The starting design is a nanobody against a carboxyltransferase domain-containing protein from Micrococcaceae. Its CDR1 and CDR2 rest mainly on a target helix, while CDR3 and part of the framework lie along the target's N-terminal loop. All structures and outcomes here are computed, with rankings taken from predicted interface scores rather than measured affinities.

Target: MARNLGTLPLNGNTFPFSPTFTVVNVGSTAVRAIVSGADKMAVRKRVRALAQVLSTYDVPGLIRVVPTHDSLLVEFDPSLIEAPTLKRLVRLGDALASGP

Starting design: QVQLVETGGGLVQPGGSLRLSCTASGFTSDNNLMNWVRQAPGKGLEWLSSIIEFTNTKTYADSVKGRFTISRDNAKNTLYLQMNSLQPDDTAVYFCARIDLIDEYYERWYWGQGTQVTVSS

Predicted complex (target, then binder):
Amino acid sequence: MARNLGTLPLNGNTFPFSPTFTVVNVGSTAVRAIVSGADKMAVRKRVRALAQVLSTYDVPGLIRVVPTHDSLLVEFDPSLIEAPTLKRLVRLGDALASGP
Amino acid sequence: QVQLVETGGGLVQPGGSLRLSCTASGFTSDNNLMNWVRQAPGKGLEWLSSIIEFTNTKTYADSVKGRFTISRDNAKNTLYLQMNSLQPDDTAVYFCARIDLIDEYYERWYWGQGTQVTVSS
């Protein structure tokens, strides 16, 4: 999948994320990326693509990535990485996996 | 004041190679996605490749996979696109694009001015 850019946006313009992807805290040692959508095969493909991208991360404190059909649980060591930082890396991973 | 500047475009024969550069200045965050995008004459924008700078994780469009390589020199704050086996349909203006995550809901886009690549015998 490739982003359809149409025309160049103005520099510095902000764009809302799709509401079909969120990342939430799960206790103090995990976050969960949640993908929603009517097309269950597309949802599962997006989860798998994100899991594959995260598996290539060399990030201290990232412990385990556990996929389901519509979500990805990401366990981490909070002494090595902060949850807000990990959530940004997960969101960047989705942008990378979904952008192509 | 932030800026992206592409360089390295030019005229090349089919089968040739070019390396594009994108130098970034004025940015204060490393939580970003850097991209190469092109626009051929009379066509829309086409995404080519992306890199997460923090993790050095890369992806490519099928149309350029195997021929183009994205990379970064952290010391020079410069993004590269190595283009090999160029063909006439690679003729386009090539743009460097940066996507910053603002928060859970918004991203911000930045573009350079573009650099022209022309593949012609």

Numbering is sequential along each chain, not by an antibody scheme. Binder Asn31, Leu33, Ile52, Phe54 and Leu101 cover the helix between target Arg88 and Leu96, and CDR3 makes backbone hydrogen bonds to the loop between target Gly12 and Phe17. Each trial edits the baseline, the best design so far, and is compared with it.

Trial 1, I52L, ranks level with the baseline and is not kept. Binder Ile52 in CDR2 touches target Tyr57, Leu92 and Leu96. Leucine keeps the first two, and as the pose shifts, binder Trp111 reaches target Leu5. This hydrophobic patch seems to accept either branching pattern.

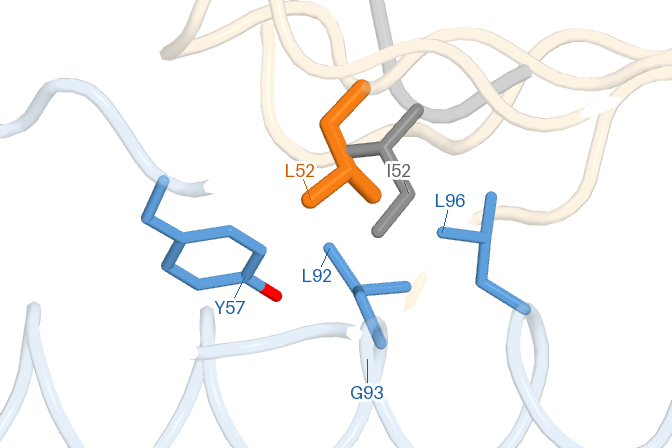
I52L beside target Tyr57, Leu92 and Leu96, with the old side chain gray, the new one orange and target residues blue. Each close-up shows one of several predicted models, with close polar atoms joined by dashes; only those that persist from model to model count as bonds in the text.

Trial 2, S50T+I52L+L101H, is predicted to bind more weakly. In the baseline, binder Ser50 only grazes target Leu96, while binder Leu101 lies against target Phe17, Arg91 and Leu92. The variant cannot be placed reliably. Since I52L alone is harmless, a polar histidine in that largely nonpolar site is a plausible but unproven cause.

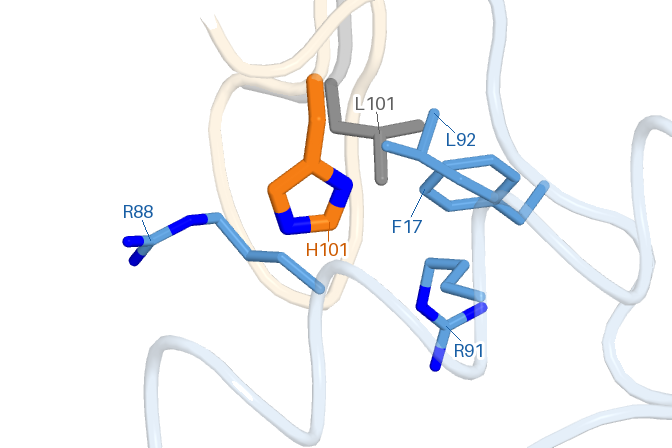
L101H laid onto the earlier pose, near target Phe17, Arg91 and Leu92.

Trial 3, T55V+T57I+E104D, is predicted to be harmless, and the baseline stays. Beforehand, binder Thr55 and Thr57 touch target Tyr57 and Leu96 respectively, and binder Glu104 hardly meets the target. The new pose is too uncertain to explain the tolerance.

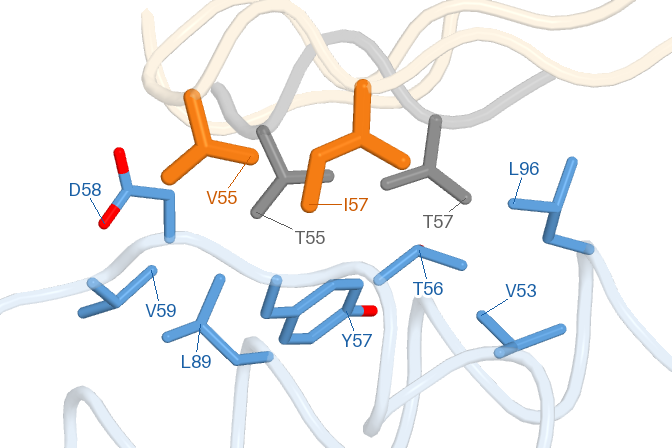
T55V and T57I near target Tyr57, Val59, Leu89 and Leu96.

In trial 4, L33I+T55F ranks lower. Binder Leu33 ordinarily rests on target Ala95 and Leu96, and binder Thr55 on target Tyr57. Branching nearer the backbone or a bulky ring could crowd these sites, but there is no dependable pose to show either.

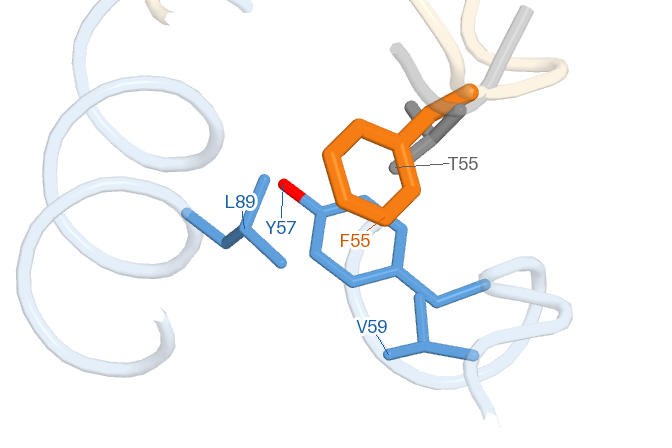
T55F laid onto the earlier pose, with target Tyr57, Val59 and Leu89.

Trial 5, N31Y, is predicted to bind much more tightly and becomes the baseline. Binder Asn31 in CDR1 reaches only target Arg88, whereas tyrosine also covers target Thr85 and Leu89. The ring probably buries helix surface that the short amide leaves open.

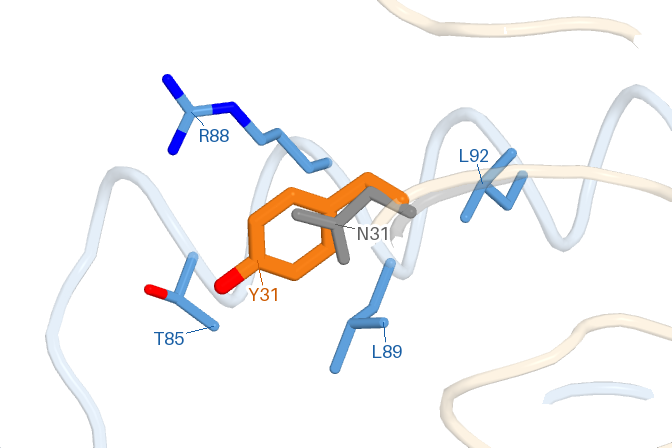
N31Y beside target Thr85, Arg88 and Leu89.

Trial 6, Y31D+W109F, is far inferior by the score. It removes the ring just gained and shrinks binder Trp109 in CDR3, which contacts target Pro9 and Phe15 and bonds through its backbone to target Gly12 and Asn13. Either loss of aromatic surface could matter, and the variant has no trustworthy pose.

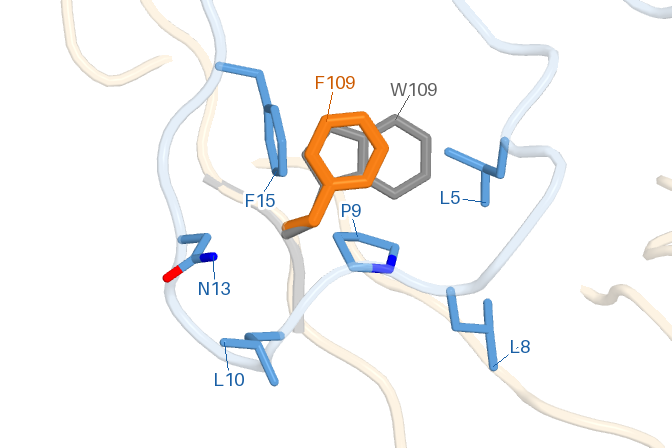
W109F among target Pro9, Asn13 and Phe15.

Trial 7, L33M+T55V, ranks higher, and both edits are carried forward. Binder Met33 keeps target Leu96 and trades Ala95 for Leu92, while binder position 55 moves from target Tyr57 to Val59. Flexible methionine and hydroxyl-free valine plausibly suit this nonpolar surface, though neither is tested alone. The pose also shifts: binder Tyr31 gives up target Thr85 and Leu89, which binder Phe54 and Ile52 respectively pick up, and binder Trp47 moves from target Pro100 to Leu96.

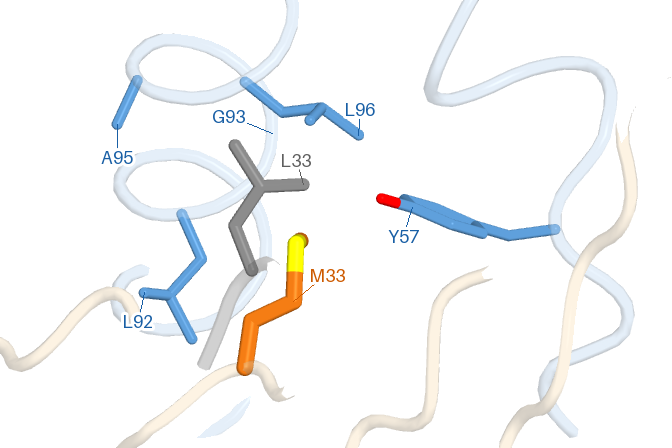
L33M beside target Leu92, Ala95 and Leu96.

Trial 8, T57R+D103F+R108K, is predicted to be very harmful. In the baseline, binder Thr57 sits on target Tyr57 and Val59, the backbone of binder Asp103 bonds to target Arg91, and binder Arg108 bonds to the backbone of target Gly12. Added charge, added bulk or the lost guanidinium group could each disturb these contacts. Without a reliable pose, the cause stays open.

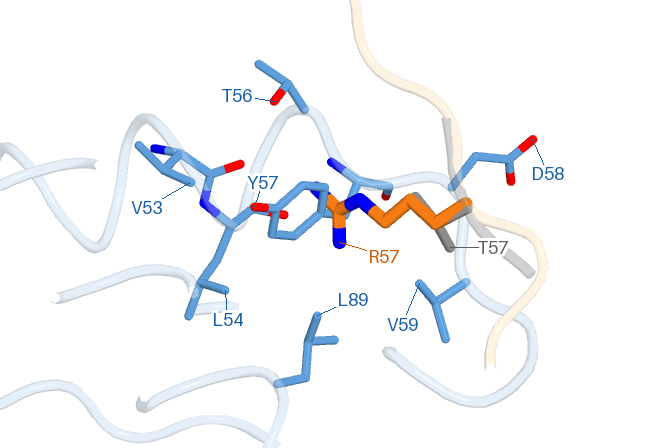
T57R laid onto the earlier pose, near target Tyr57, Asp58 and Val59.

In trial 9, Y31D+Y105E+W109L ranks far lower. Binder Asp31 forms a salt bridge with target Arg88, which does not rescue the combination, and binder position 105 has little contact before or after. Binder Trp109, which in this baseline lies on target Leu96, Gly99 and Pro100, gives way to a leucine that touches target Phe15 and Pro100 and bonds to the Asn13 backbone. Reduced cover of the helix end may be the cost.

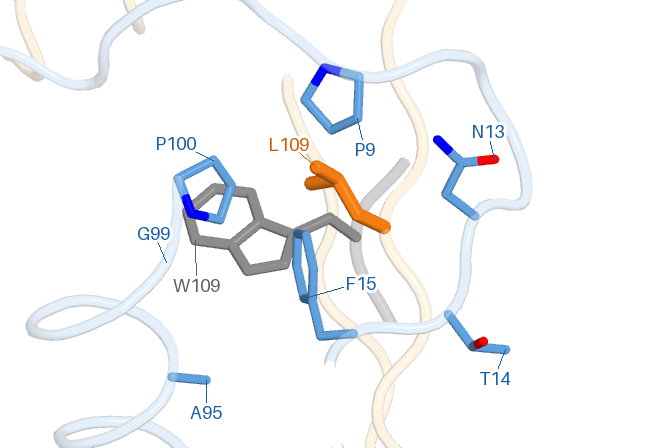
W109L with target Asn13, Phe15, Gly99 and Pro100.

Trial 10, T57S, leaves the ranking about unchanged and is not adopted. Serine exchanges threonine's packing on target Tyr57 and Val59 for a hydrogen bond to the backbone of target Asp58. Binder Phe54 and Val55 also reach target Leu89, so gains and losses may cancel.

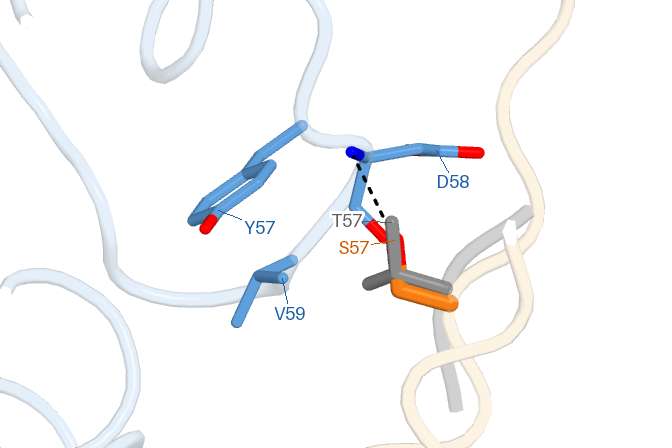
T57S beside target Tyr57, Asp58 and Val59.

Trial 11, W109L alone, is predicted to bind much more weakly. Leucine leaves target Leu96, Gly99 and Pro100 for Pro9 and Phe15, with backbone bonds to target Gly12 and Asn13. Binder Thr59 and Glu107 also lose their packing on target Tyr57 and Ala95. The new contacts apparently cannot replace the broad indole ring, and this edit could by itself account for trial 9.

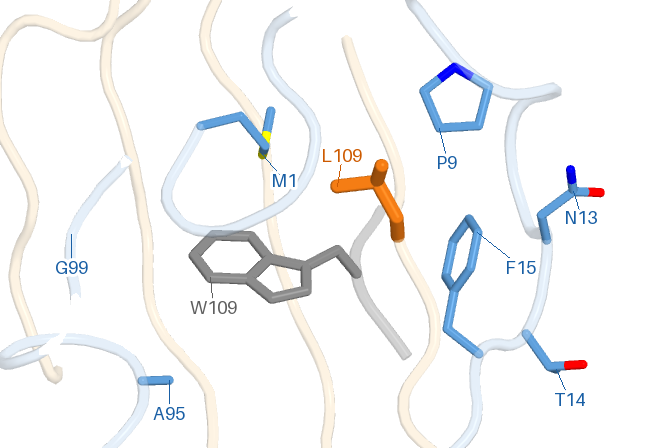
W109L with target Pro9, Asn13, Phe15 and Gly99.

Trial 12, M33S, is equivalent by the score, so methionine stays. Serine gives up the packing on target Leu92 and Leu96 and only brushes Leu92. The contacts do not explain why this costs so little, but the result cautions against crediting methionine for trial 7.

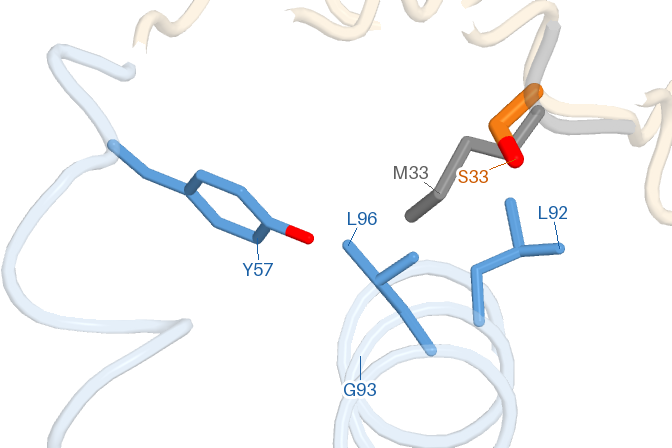
M33S near target Leu92 and Leu96.

Trial 13, D103L+Y106D+W109F, ranks far lower. Binder positions 103 and 106 lose their backbone hydrogen bonds to target Arg91 and find no lasting replacement. The nanobody adopts a different pose, with its Phe109 against target Gly6, Thr7, Leu8 and Phe17. The result fits a need for tryptophan, although the other edits may contribute.

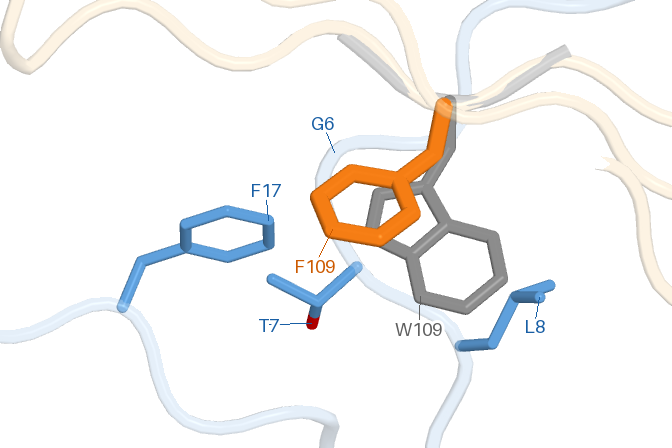
W109F with the old binder laid onto the new pose, near target Gly6, Thr7, Leu8 and Phe17.

For trial 14, N32M+D103L, the prediction is much weaker binding. Binder position 32 scarcely reaches target Leu92 with either side chain, whereas binder Leu103 loses the backbone bond to target Arg91. Aspartate may help shape CDR3 for that bond, but an effect of N32M cannot be excluded.

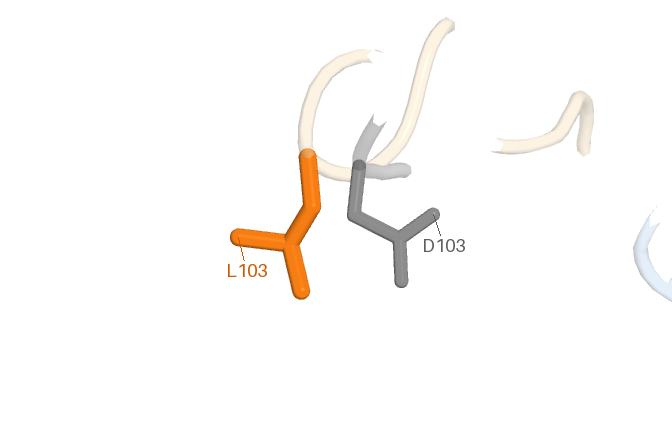
D103L, with no target residue close enough to be drawn.

Trial 15, V55L+T57F, is predicted to be harmless and is not kept. Binder Leu55 moves from target Val59 to Thr85 and Leu89, and binder Phe57 adds target Asp58 to its contacts with Tyr57 and Val59. Binder Ile52 loses target Leu89, and binder Trp111 loses its bond to target Asn11, perhaps offsetting the extra packing.

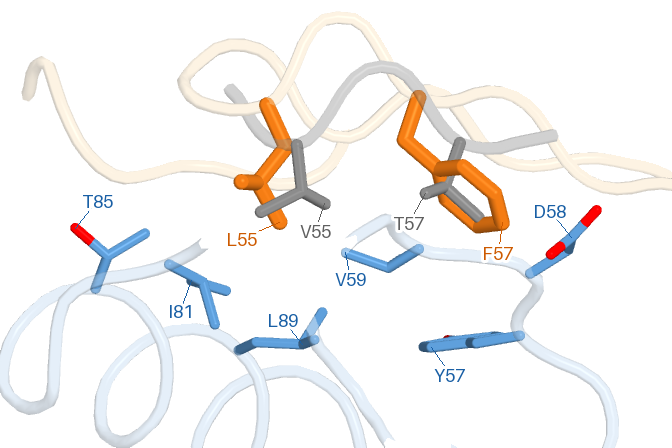
V55L and T57F near target Tyr57, Val59, Thr85 and Leu89.

Trial 16, T57V+L101F, is markedly inferior by the score. Binder Leu101 sits on target Arg88, Arg91 and Leu92, and phenylalanine leaves Arg88 while adding target Phe17 and Ala95. Binder Val57 holds only target Tyr57. The pose shifts, and binder Met33, Trp47 and Ile52 lose or exchange helix contacts. Because binder position 57 tolerates several other side chains, the larger ring at 101 is the likelier cause.

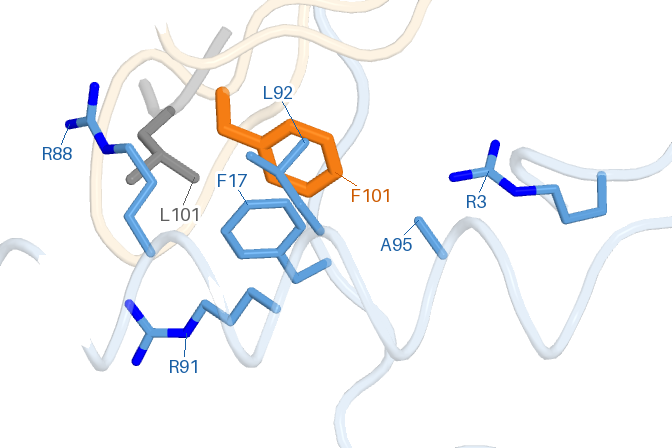
L101F among target Phe17, Arg88, Arg91, Leu92 and Ala95.

Trial 17, Y105W+Y106S+E107S, is predicted to be helpful and becomes the baseline. Binder position 105 goes from marginal contact to a backbone hydrogen bond with target Phe17. Binder Ser106 keeps the backbone bond to target Arg91 and adds packing on target Pro16, while binder Ser107 gives up a salt bridge to target Arg91 and packing on Ala95. A better backbone fit may outweigh those losses, though no single edit can be credited.

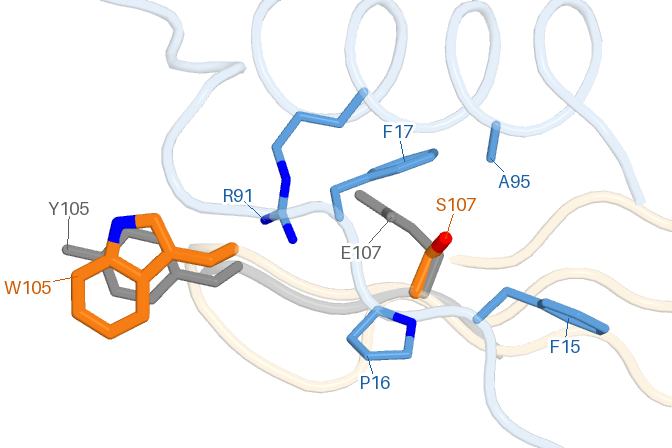
E107S and Y105W near target Phe15, Pro16, Phe17 and Arg91.

The best design overall carries N31Y+L33M+T55V+Y105W+Y106S+E107S. It ranks far higher than the start, and its interface is predicted with confidence.

Final design: QVQLVETGGGLVQPGGSLRLSCTASGFTSDYNMMNWVRQAPGKGLEWLSSIIEFVNTKTYADSVKGRFTISRDNAKNTLYLQMNSLQPDDTAVYFCARIDLIDEWSSRWYWGQGTQVTVSS

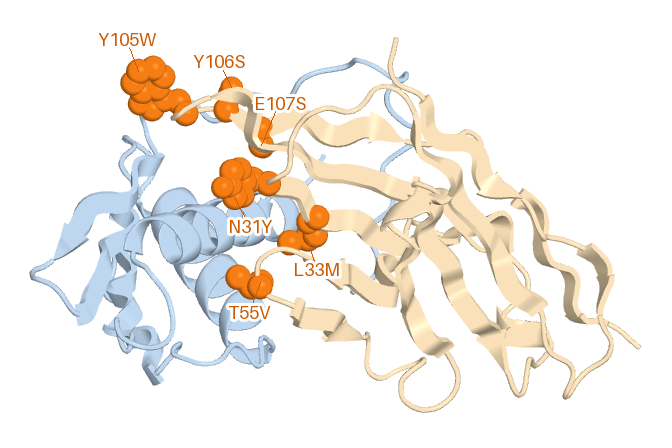
The whole final complex, with the target pale blue, the binder pale orange and side chains that differ from the start as orange spheres.

The predictions favor a binder that covers the target helix from Thr85 to Leu96 with aromatic and aliphatic side chains, while CDR3 hydrogen-bonds to target Arg91 and the N-terminal loop. The clearest preferences, each isolated by a single edit, are tyrosine over asparagine at binder position 31, beside target Arg88, and tryptophan over leucine at 109, at the helix end. Combined edits suggest keeping binder Leu101 and Asp103, and they support Met33 with Val55 and Trp105 with Ser106 and Ser107.

There is more freedom at binder positions 33, 52 and 57, where serine, leucine and serine respectively are predicted to be harmless. The changes to avoid are a smaller residue at binder position 109 and, less certainly, aspartate at 31, a ring at 101 or a hydrophobic residue at 103. Extra contacts or a salt bridge do not by themselves ensure tighter predicted binding.